Reshaping a minibinder against a bacterial diguanylate cyclase

The starting design is a 71-residue minibinder whose three helices sit against a helical face and a neighbouring strand of a bacterial diguanylate cyclase.

Target sequence: MFALGVLWGSISRVMVVGGAMDIELQKLSYDDLAFEADRARRYEAHLSILMVDIDGLGLINERLGKDAGDYVLGEVANVLRSNTRKIDCFGSWEGKDFILVSVDHNVFGSIAMAEKLKRVIARHKFEWEGRPCKVTCSIGVARGMPQNDTQISQLVATAKYAVARAISAGGNRVEYVD

Starting design: MKYEEYGSGIKYAVKLMKKYLKEKVGIDNPDLDDLGEAVERAFEAAEDDDSFDTEEAMKKEYEKQYYEIRQ

Binder A13 and L16 in helix 1, with E55, M58, K59 and Y62 in helix 3, gather around target F108. From helix 2, binder F43 rests on target I111, A112 and E115, while binder E47 reaches target K116 and R119. Binder Y6 and S8 hydrogen-bond to the target strand running from R173 to Y176, and binder I10 and Y12 add packing nearby.

Every structure and change in binding here comes from computer prediction, with nothing measured at the bench. Each round makes its swaps on the template, meaning the best design so far.

What does E55->L in helix 3 do? It gives a poorer predicted binder, and the template stays. The glutamate lies against target F108, but the variant cannot be placed reliably, so the leucine's contacts are unknown. One possibility is that this spot near the start of the helix is partly exposed and suits a polar side chain.

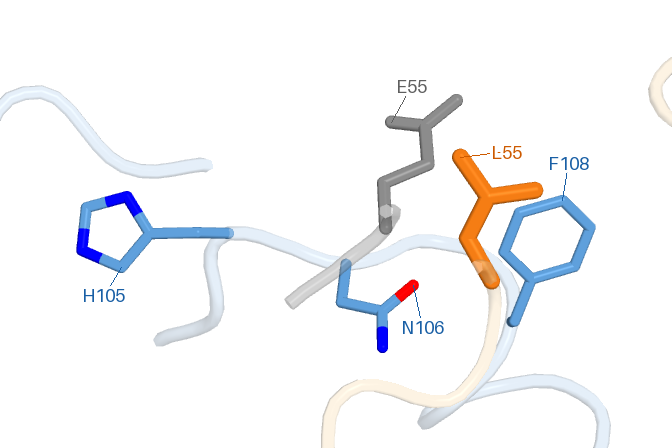
E55->L laid onto the earlier design's pose, with the old side chain gray, the new one orange, and target H105, N106 and F108 blue. Only one of the repeated predictions is pictured each time, with dashes for its possible hydrogen bonds; the text goes by what most predictions agree on, which may be fewer bonds.

How does the design fare with A13->D in helix 1 and D53->A in the loop before helix 3? Computed binding goes down sharply, and both swaps are dropped. In the template, A13 touches target F108 and D53 makes a backbone hydrogen bond to target N106. The variant has no dependable docked structure. Burying a carboxylate beside a phenyl ring is probably costly, though the loop swap could share the blame.

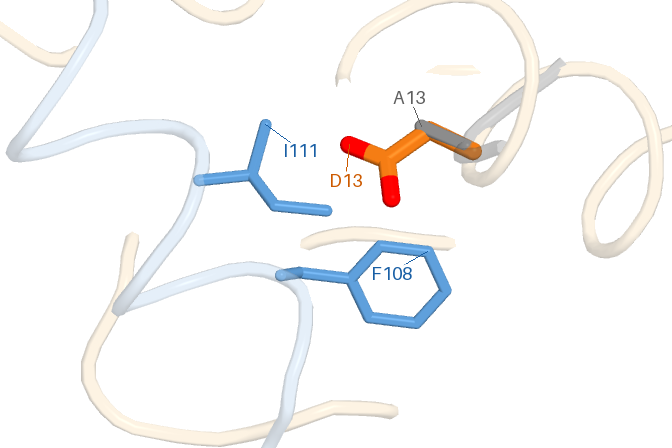
A13->D beside target F108 and I111.

What comes of K59->Y in helix 3? The variant is a far better predicted binder and becomes the template. Both residues pack against target F108, so the gain probably lies in the quality of that contact. Lysine offers a flexible chain with a charged tip, whereas tyrosine offers a broad, rigid ring well suited to another aromatic.

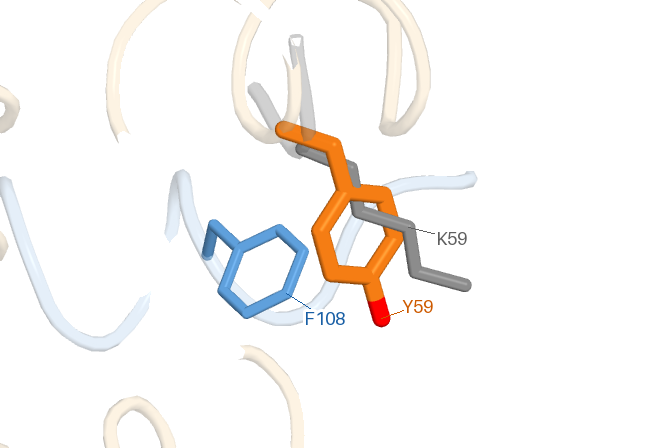
K59->Y beside target F108.

What is the effect of N29->D, in the loop between helices 1 and 2? It scores about level with the template and is not adopted. Neither residue has a lasting contact with the target, which likely explains why the added charge matters little. Elsewhere, binder Y12 regains its packing on target D178, without evident benefit.

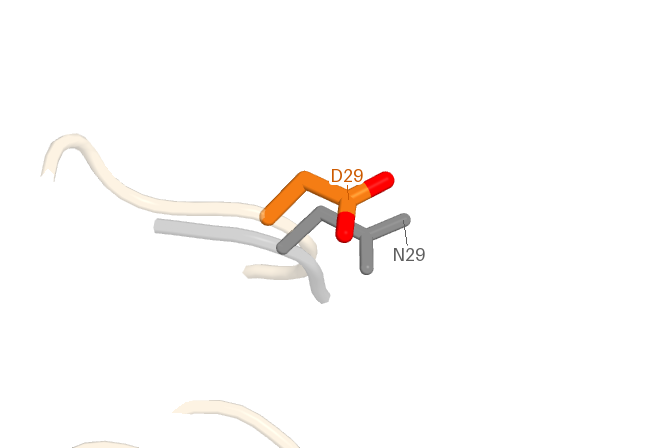
N29->D, with no target residue near enough to draw.

Where do E47->D in helix 2 and M58->A in helix 3 leave the design? It scores above the template, and both swaps carry forward. Aspartate keeps the packing on target K116 and the salt bridge to target R119, and adds a backbone hydrogen bond to K116. Alanine still touches target F108, as methionine did.

Other contacts shift too. Binder E44 gains a salt bridge to target R123, binder F52 meets target F108, and binder E5 gains a backbone hydrogen bond to target R173, while binder D48 loses its salt bridge to target K116. The shorter side chains may let the binder settle more snugly, but neither swap can be credited alone.

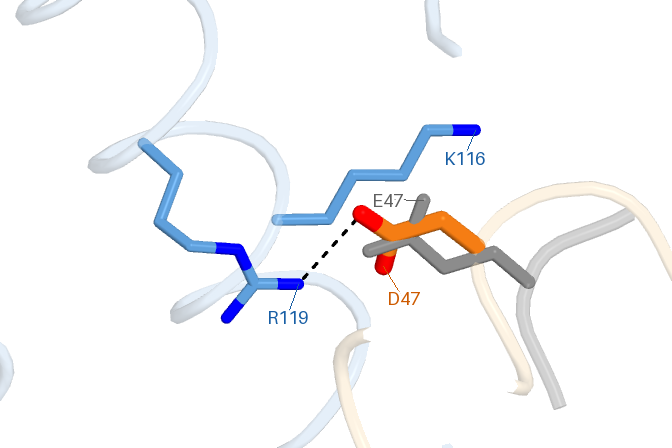
E47->D beside target K116 and R119.

What happens with E5->K in the opening loop and Y59->W in helix 3? The pair is expected to hurt and is set aside. Position 5 keeps its backbone hydrogen bond to target R173, position 59 stays on target F108, and binder Y12 gains packing on target I111, so the contacts do not explain the decline. Lysine may be unwelcome near an arginine, or tryptophan may be too bulky; this round cannot separate the two.

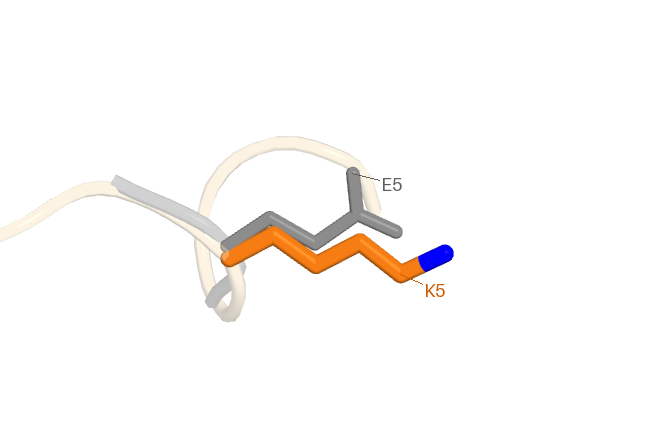
E5->K, with no target residue close enough to appear.

How does F43->L in helix 2 compare with the template? It scores below it, so phenylalanine stays. The ring spans target I111, A112 and E115, whereas leucine reaches only A112 and E115. Binder A13 also loses touch with target F108. Leucine is hydrophobic too, but it appears too small to cover this patch and keep the neighbouring packing in place.

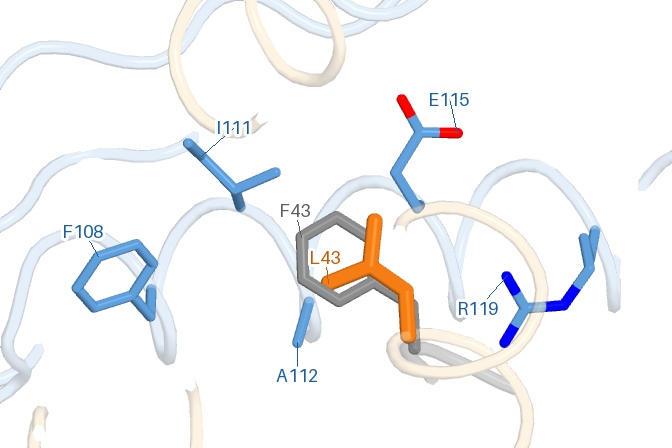
F43->L among target F108, I111, A112, E115 and R119.

What follows from A58->P in helix 3? Computed binding goes down, and alanine is retained. Proline still touches target F108, but binder E55 comes away from target N106 and F108. New packing of binder Y12 on target I111 and binder D50 on target R85 does not compensate. Proline lacks the amide hydrogen used in helical hydrogen bonds and restricts the backbone, so it may distort this end of the helix.

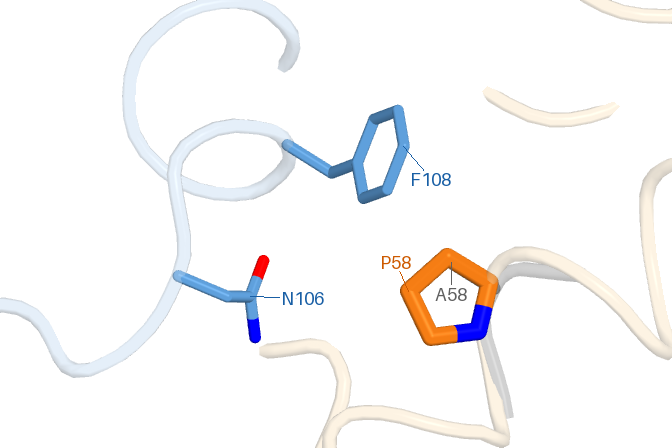
A58->P beside target N106 and F108.

What does D47->Y in helix 2 bring? It makes a much poorer predicted binder and is discarded. Tyrosine packs against target M113 and K116, but gives up the aspartate's salt bridge to target R119 and its backbone hydrogen bond to K116. Since both glutamate and aspartate form that bridge, the likely lesson is that this basic patch values a negative charge more than extra nonpolar surface.

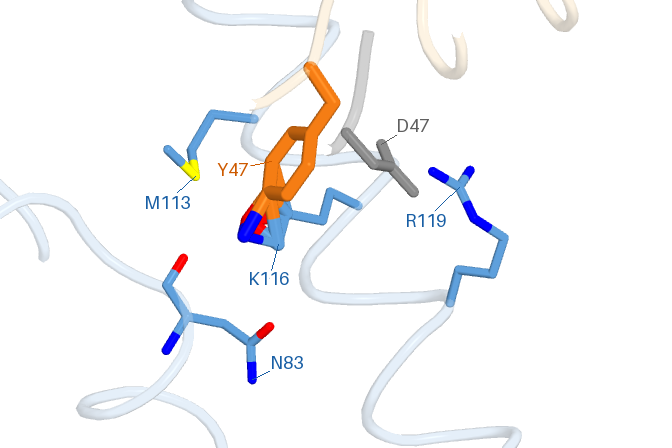
D47->Y among target N83, M113, K116 and R119.

How does Y62->F in helix 3 turn out? It is expected to help, and it joins the template. Either ring packs against target F108, and the only chemical difference is the missing hydroxyl. The contacts alone show no reason for the gain, but a hydroxyl can be costly to pull out of water when it finds no good partner in a nonpolar pocket.

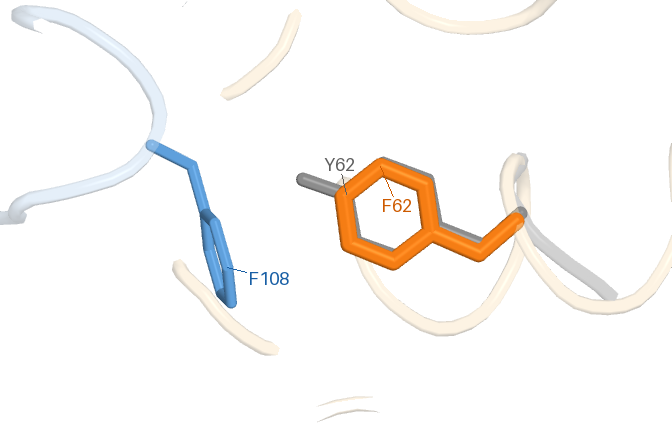
Y62->F beside target F108.

What about S8->N, at the start of helix 1? The variant scores below the template, which keeps its serine. That serine hydrogen-bonds to target R165 and E175 and to the backbone of target Y176. Asparagine preserves the bond to Y176 and a backbone bond to E175, and adds packing on E175 and a backbone-to-backbone bond with target V174. However, the side-chain bonds to R165 and E175 disappear, suggesting that the short hydroxyl fits this polar network better than a longer amide.

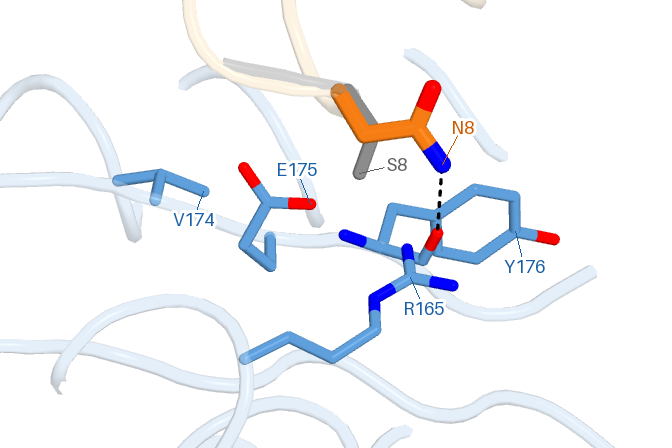
S8->N among target R165, V174, E175 and Y176.

What results from F62->L in helix 3? Computed binding is essentially unchanged, and the template keeps F62. Leucine lies against target F108 just as phenylalanine does. Taken with the tyrosine result, this suggests that position 62 favors a fully nonpolar side chain and does not need an aromatic one.

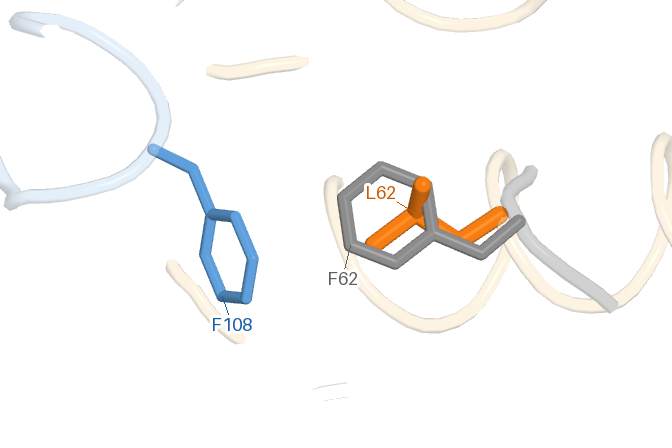
F62->L beside target F108.

How does the design respond to G7->S in the opening loop together with F43->L in helix 2? It scores far below the template, and neither swap is kept. Glycine only grazes target R173, V174 and E175, while serine packs on R173 and hydrogen-bonds to target E115 and the backbone of V174. Leucine keeps the contact with target A112 and gains a backbone hydrogen bond to target R119, but loses the ring's packing on target I111 and E115.

Binder S8 also loses its bond to target R165, binder Y12 leaves target D178, and binder K11 no longer sits near the like charge of target R173. F43->L alone does less damage, so serine may add to it by displacing the binder along the strand, although that comparison involves an earlier template. New hydrogen bonds do not guarantee a better design.

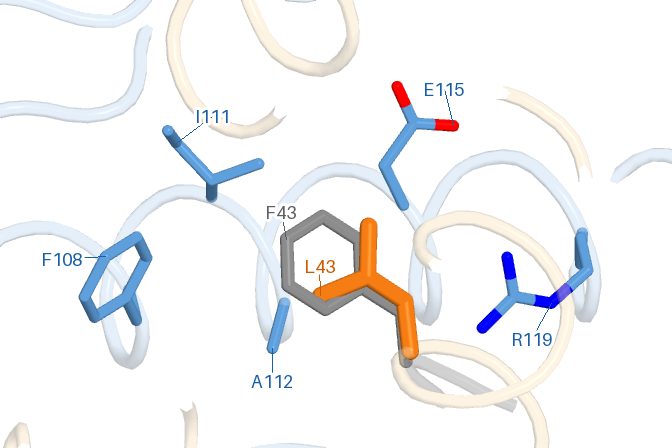
F43->L with target F108, I111, A112, E115 and R119 around it.

Where does E55->S in helix 3 land? It scores about the same as the template and is left out. Glutamate packs on target N106 and F108, and serine only on F108. Neither the charge nor the length seems essential here. The result fits a preference for polarity, though leucine was tried in a different background.

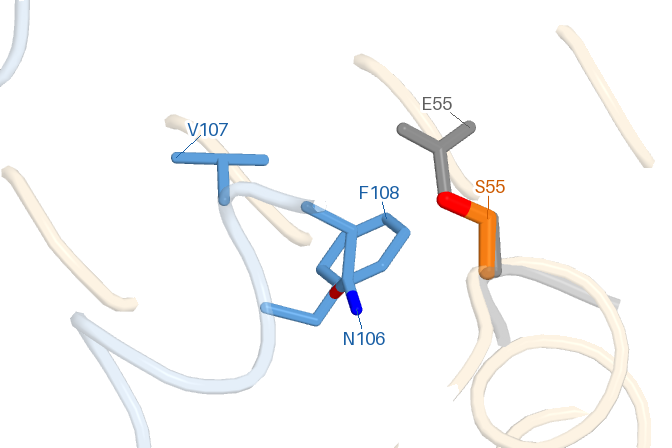
E55->S beside target N106, V107 and F108.

What do K60->L and Q65->E, both in helix 3, do together? Computed binding holds roughly steady, and the template stands. Neither position makes a persistent contact with the target before or after, which probably explains why the changes in charge and polarity have so little net effect.

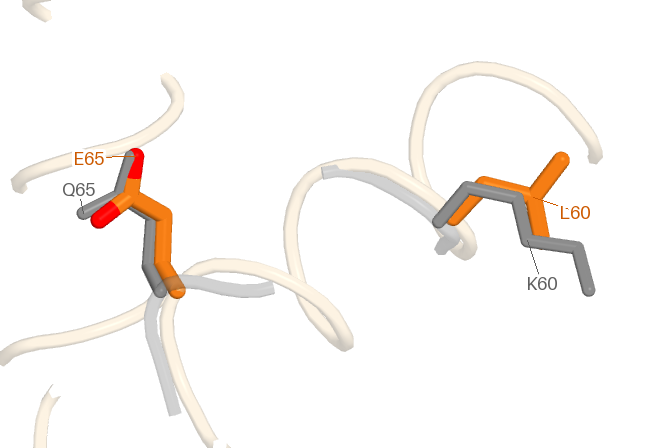
K60->L and Q65->E, with no target residue within drawing range.

The best design overall carries E47->D, M58->A, K59->Y and Y62->F. It is a far better predicted binder than the starting design, and its interface is modelled with confidence.

Final design: MKYEEYGSGIKYAVKLMKKYLKEKVGIDNPDLDDLGEAVERAFEAADDDDSFDTEEAAYKEFEKQYYEIRQ

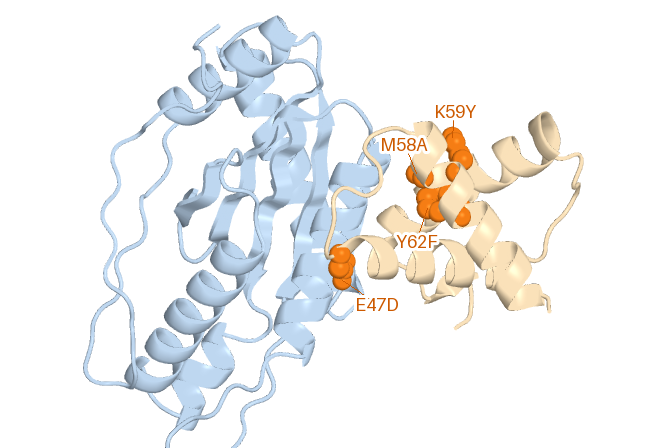
The whole final complex, with the target pale blue, the binder pale orange, and the side chains that differ from the start as orange spheres.

The predictions favor a binder that encloses target F108 in a largely nonpolar pocket, built here from binder A13, L16, F52, A58, Y59 and F62. Tyrosine is strongly preferred to lysine at 59, phenylalanine or leucine serves at 62, and alanine is enough at 58. Nearby, binder position 55 accepts polar glutamate or serine.

On helix 2, they favor phenylalanine at 43 to cover target I111, A112 and E115, and an acid at 47 facing target K116 and R119, with binder E44 pairing with target R123. Along the target strand, they favor keeping binder G7 and S8 small, with the serine hydroxyl reaching target R165 and E175. Binder positions 29, 60 and 65 appear tolerant of change.

The single swaps to avoid in the binder are leucine at 43 or 55, tyrosine at 47, proline at 58 and asparagine at 8. The combinations A13->D with D53->A, E5->K with Y59->W, and G7->S with F43->L are also expected to hurt.